Biochemist: The target is RecQ mediated genome instability 2, from Cottales.

Target sequence: MDDAVRKRPPPVKVMSGQLRAAESRDAVDSGDGWALRLAGGRSLRVSLVWMQGTVLEVQPERNTVTLLDETGTFAVLGVNNIPRGKPCLAQGKYVMVMGVVMAVSPEPVIRAVKMADLSELAGLHRRMWKLEVEDLQQVLA

Starting minibinder: MDKKVLKGKKDVYEYYKNGELTFENGLDVLKKIAKKYKLTKLRTLKVAIFLAIMLRDIQMIYGN

Structural biologist: Every structure and binding outcome here is a computed prediction, not a measurement.

Biochemist: In the binder's first helix, K9 forms a salt bridge with target D135 and rests against V139. How does the K9R variant bind by comparison?

Structural biologist: Much more tightly, by prediction, so it becomes the working design. R9 keeps the bridge and meets target L131. The binder shifts, with its K10 and Y13 gaining hydrogen bonds to target Q138 and K13. Arginine's longer reach and broad charged tip probably favor this arrangement.

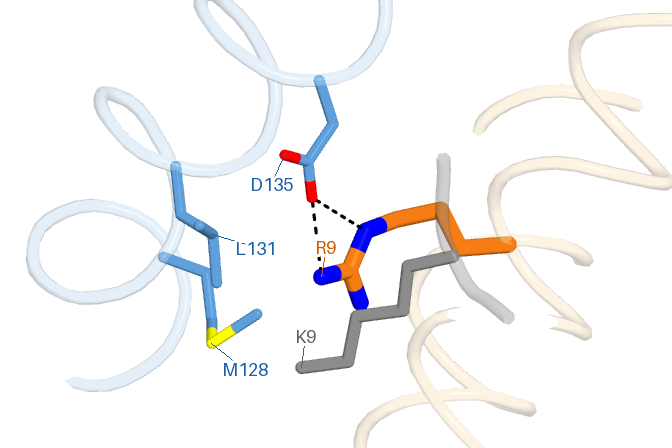
K9R near target M128, L131 and D135, with the old side chain gray, the new one orange and target residues blue. Only one of the repeated predictions is pictured each time, with dashes for its possible hydrogen bonds; only those that persist from model to model count as bonds in the text.

Biochemist: Binder L6 grazes target D135. Where does L6I land relative to the working design?

Structural biologist: Far below it in the predictions. I6 makes no lasting target contact. Branching near the backbone may suit the helix less well, but so small a contact hardly explains the drop.

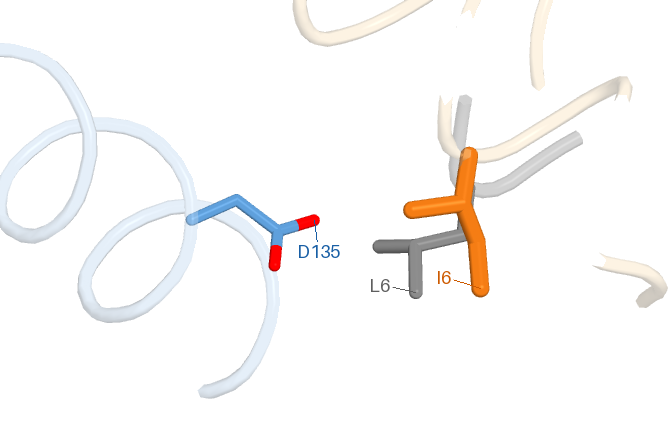
L6I beside target D135.

Biochemist: In helix 3, binder I61 has a backbone hydrogen bond to target K114. Gain, loss or no change from I61M?

Structural biologist: Essentially no predicted change, and I61 stays. M61 only brushes K114, so that bond seems dispensable here.

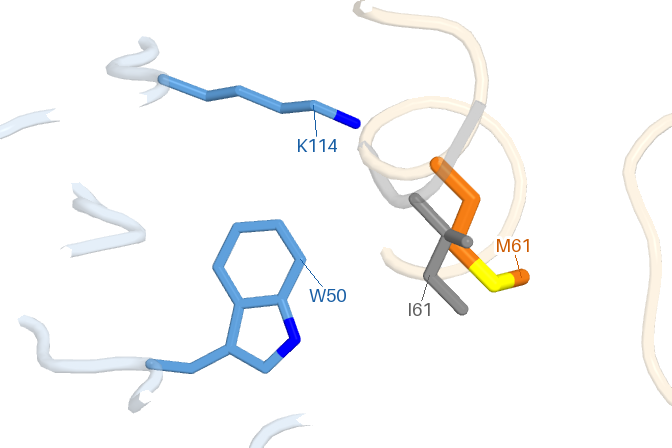
I61M with target W50 and K114.

Biochemist: Binder K10 lies against target D135 and V139 and hydrogen-bonds to Q138. How would you classify the effect of K10E?

Structural biologist: Predicted binding is greatly decreased. E10 holds none of those contacts, probably because glutamate is shorter and is repelled by D135.

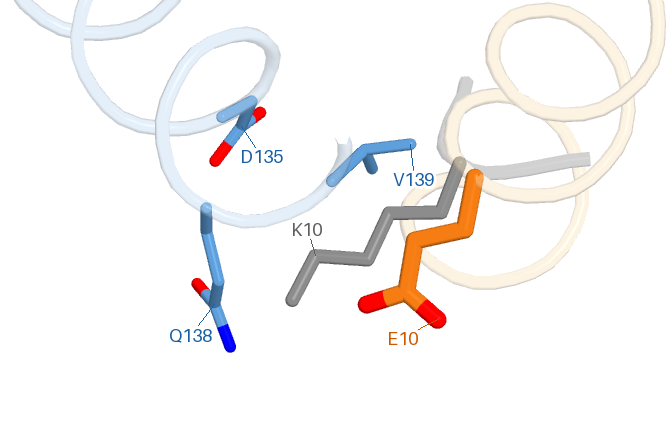
K10E with target D135, Q138 and V139.

Biochemist: Binder D57, in helix 3, pairs with target K13 but sits near the like-charged E132. How does D57W bind?

Structural biologist: Far more weakly, by prediction, with no reliable placement on the target. Tryptophan cannot form the salt bridge and may crowd the site.

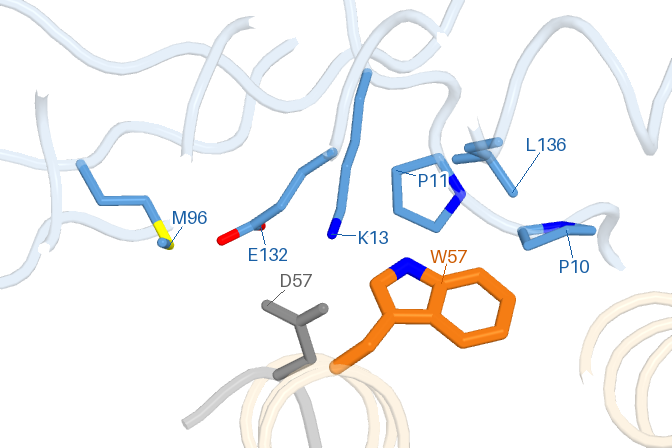
D57W amid target P10, P11, K13, M96, E132 and L136.

Biochemist: Binder R9 bridges to target D135 and touches L131. Where does R9M land?

Structural biologist: Far below the working design, with the predicted pose left uncertain. Methionine retains length but no charge, which suggests that the pairing with D135 matters.

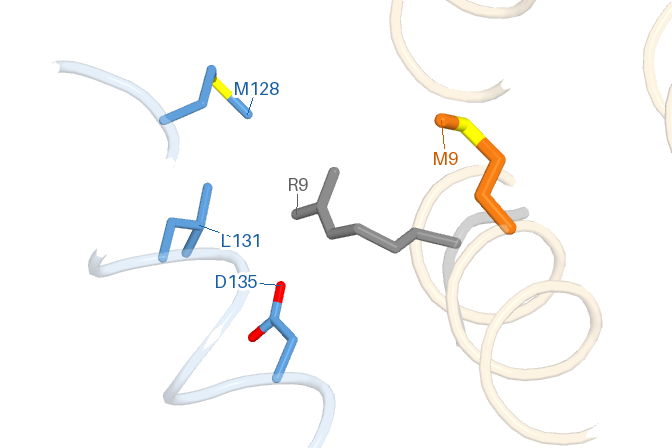
R9M overlaid on the earlier pose, with target M128, L131 and D135.

Biochemist: Binder K17, in helix 1, contacts target V139 and L140 and hydrogen-bonds to the V139 backbone. Gain, loss or no change from K17M?

Structural biologist: A large predicted loss. M17 lies against target P10 instead, and in the shifted pose binder K10 and Y13 lose their hydrogen bonds. A greasy side chain may be a poor fit here, though the contacts leave the cause open.

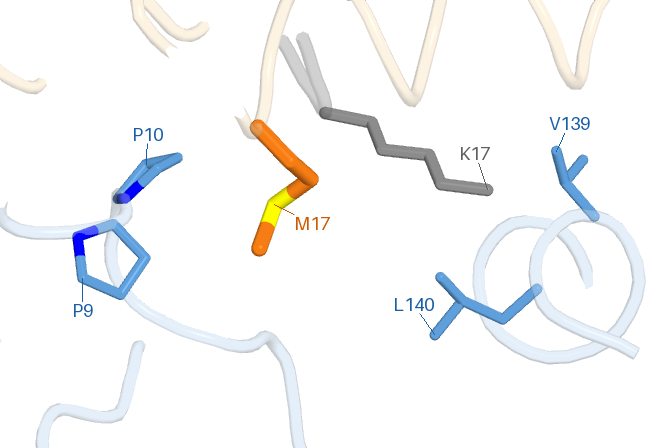
K17M with target P9, P10, V139 and L140.

Biochemist: In helix 3, binder R56 bridges to target E132, hydrogen-bonds to H125 and touches M96 and L118, though the positive K13 is close. What is the effect of R56A?

Structural biologist: Predicted binding is sharply decreased, and no convincing pose emerges. Alanine is presumably too short to replace either the polar bonds or the packing.

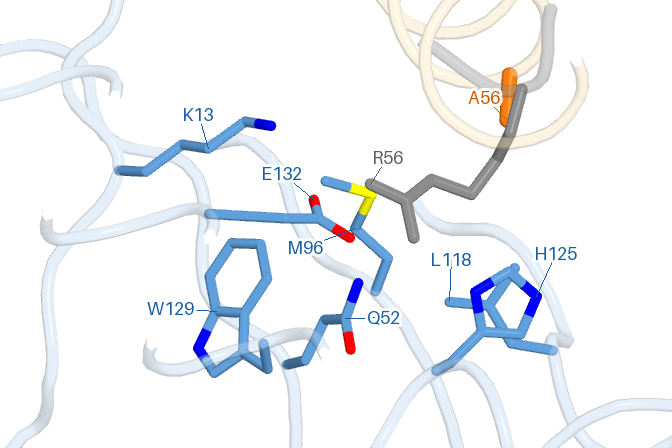
R56A among target residues including M96, L118, H125 and E132.

Biochemist: Binder Y13, in helix 1, covers target D135, L136 and V139 and hydrogen-bonds to target K13. How does Y13R bind?

Structural biologist: It is predicted to bind far more weakly, without a dependable pose. A flexible, charged chain probably covers that largely hydrophobic patch poorly, and target K13 may repel it.

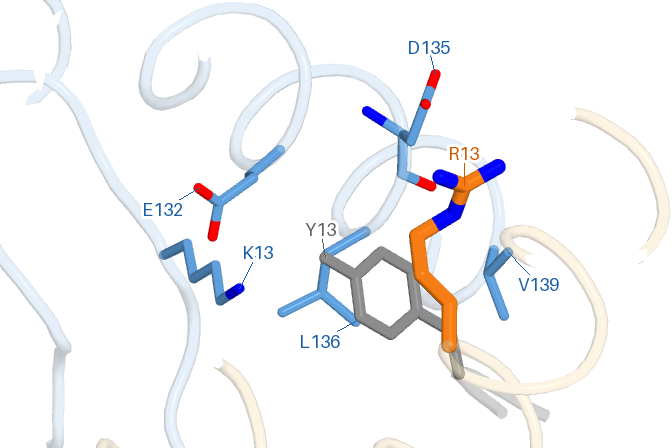
Y13R overlaid on the earlier pose, with target K13, E132, D135, L136 and V139.

Biochemist: The binder's terminal N64 just reaches target R84. Where does N64D land?

Structural biologist: Far below the working design in the predictions. D64 still only skims R84, despite their opposite charges. The contacts don't explain this one.

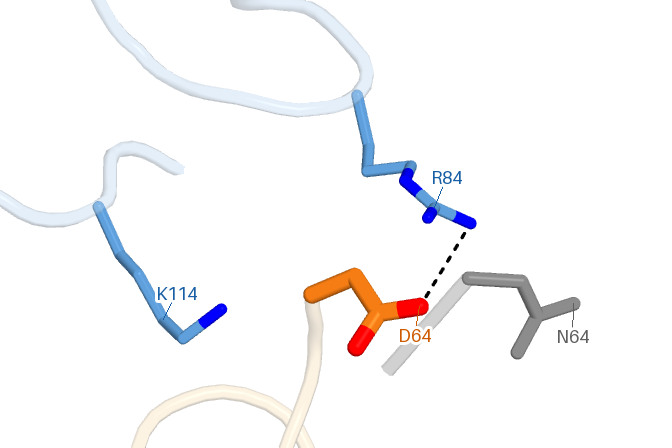
N64D with target R84 and K114.

Biochemist: Back to binder K17, against target V139 and L140. Gain, loss or no change from K17R?

Structural biologist: A large predicted loss, with no settled pose. Keeping the positive charge is not enough, and the bulkier tip may fit poorly.

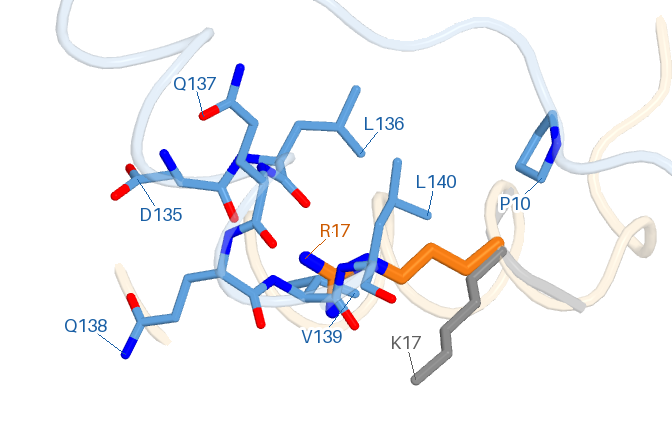
K17R overlaid on the earlier pose, with target P10 and D135 through L140.

Biochemist: And R9L, at the binder arginine that meets target L131 and D135? How would you classify it?

Structural biologist: Predicted binding is greatly decreased, and the placement is unreliable. Like methionine, leucine cannot pair with D135, so hydrophobic contact alone seems insufficient.

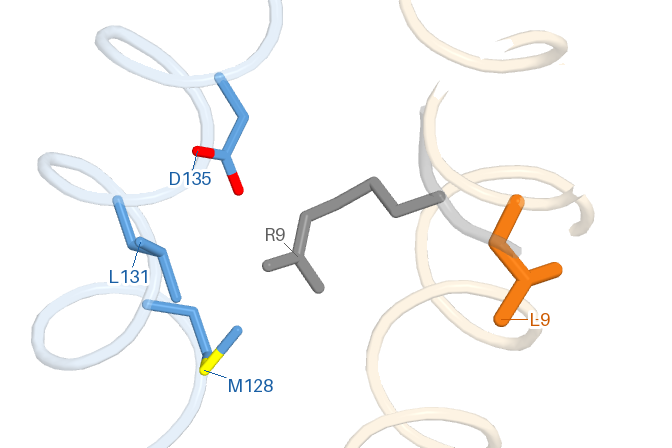
R9L overlaid on the earlier pose, with target M128, L131 and D135.

Biochemist: Binder R56 spans target M96, L118, H125 and E132. How does R56V bind?

Structural biologist: Far more weakly, by prediction. V56 retains only the L118 contact. Together with alanine, it suggests this position needs arginine's reach and polar tip.

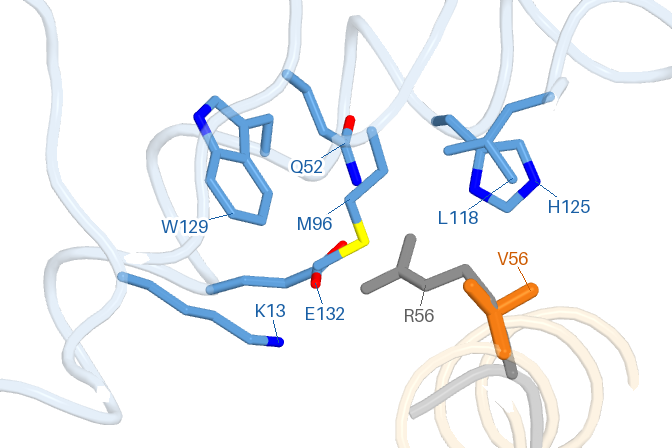
R56V among target residues including M96, L118, H125 and E132.

Biochemist: In helix 1, binder Y16 contacts target P10, P11 and L136, and hydrogen-bonds to W50 and the P11 backbone. Where does Y16M land?

Structural biologist: About on par in the predictions, and Y16 stays. M16 merely grazes P10, but binder D57 and I61 pick up contacts with target W50, which may compensate.

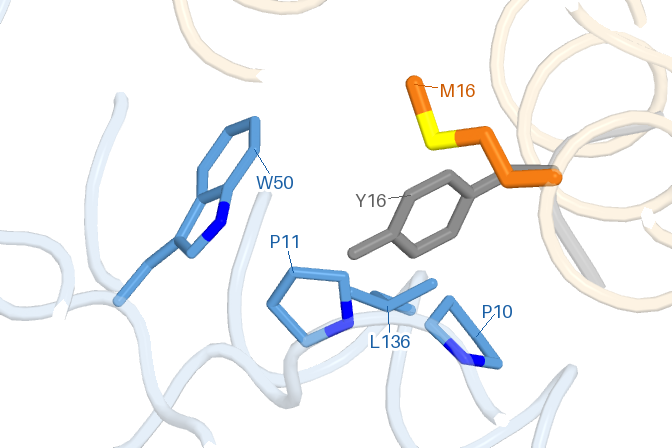
Y16M with target P10, P11, W50 and L136.

Biochemist: Y16F removes just the hydroxyl from that same tyrosine. Gain, loss or no change?

Structural biologist: A large predicted loss. F16 lies against target P9 and P10, and binder K10 loses its bond to target Q138. Methionine also lacks the hydroxyl, so that alone cannot be the reason. Perhaps a rigid ring without its polar anchor settles badly where a flexible chain adapts.

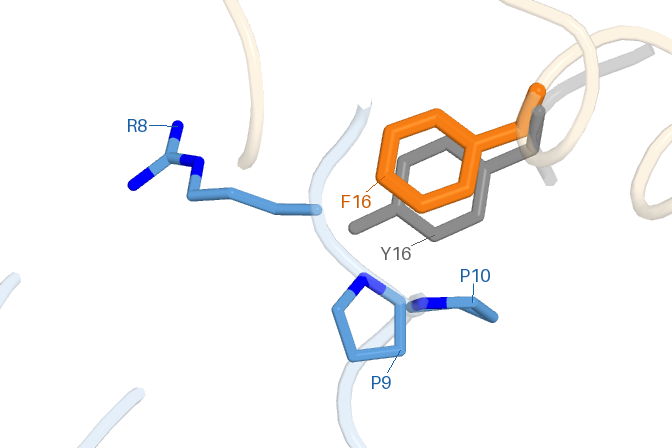
Y16F with target R8, P9 and P10.

Biochemist: K17E reverses the charge of the binder lysine touching target V139 and L140. What is the effect?

Structural biologist: Predicted binding is greatly increased, and this becomes the working design. E17 rests on target P10 and the pose shifts. Binder M1 reaches target Q138, L6 meets V139, and K10 trades its Q138 hydrogen bond for one to the V139 backbone. M17 touched P10 too, so that contact is not the explanation. The negative charge may suit the target's nearby K7 and R8, although no salt bridge appears.

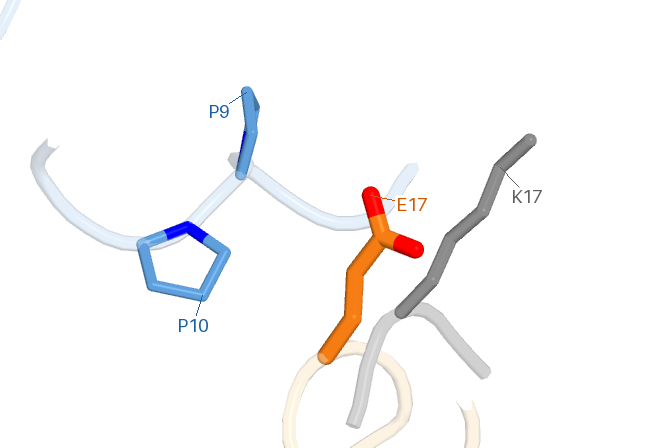
K17E with target P9 and P10.

Biochemist: In helix 3, binder Y62 lightly touches target K114. How does Y62S bind?

Structural biologist: About as the working design does, by prediction, so Y62 stays. S62 makes the same marginal contact, suggesting the ring contributes little.

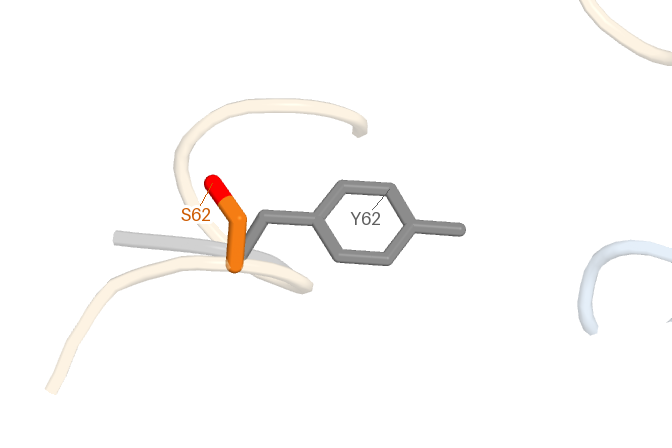
Y62S, with no target residue close enough to be drawn.

Biochemist: Which design is best overall?

Structural biologist: K9R/K17E, which is predicted to bind far better than the start and has a confidently modelled interface.

Final sequence: MDKKVLKGRKDVYEYYENGELTFENGLDVLKKIAKKYKLTKLRTLKVAIFLAIMLRDIQMIYGN

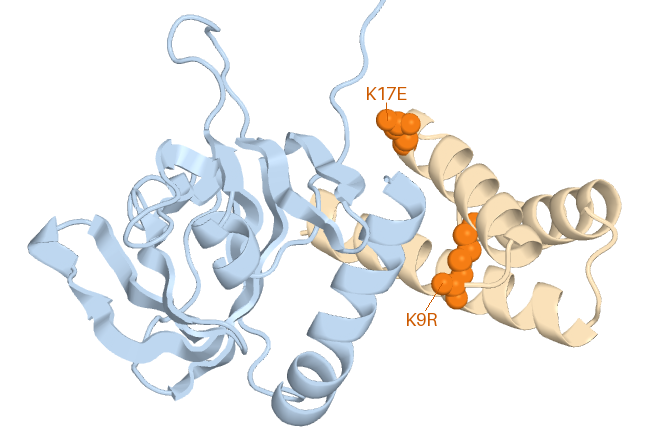
The final complex, with the target pale blue, the binder pale orange and the side chains that differ from the start as orange spheres.

Biochemist: What does this target want from a binder?

Structural biologist: In helix 1, the predictions favor arginine at 9 to pair with target D135, lysine at 10 beside V139, tyrosine at 13 over L136, V139 and L140, and glutamate at 17 by P10. Position 16 accepts tyrosine or methionine.

In helix 3, they favor complementary charges, with binder R56 facing target E132 and D57 facing target K13. Binder F50 adds packing against target L136 and V139, and M60 and I61 against W50, though 50 and 60 are never varied. Methionine at 61 and serine at 62 appear tolerated.

The predictions disfavor replacing those salt bridges with nonpolar side chains, and also an acid at 10, arginine at 13, phenylalanine at 16, and methionine or arginine at 17. Even mild changes at the edges, such as L6I and N64D, can carry a large predicted cost.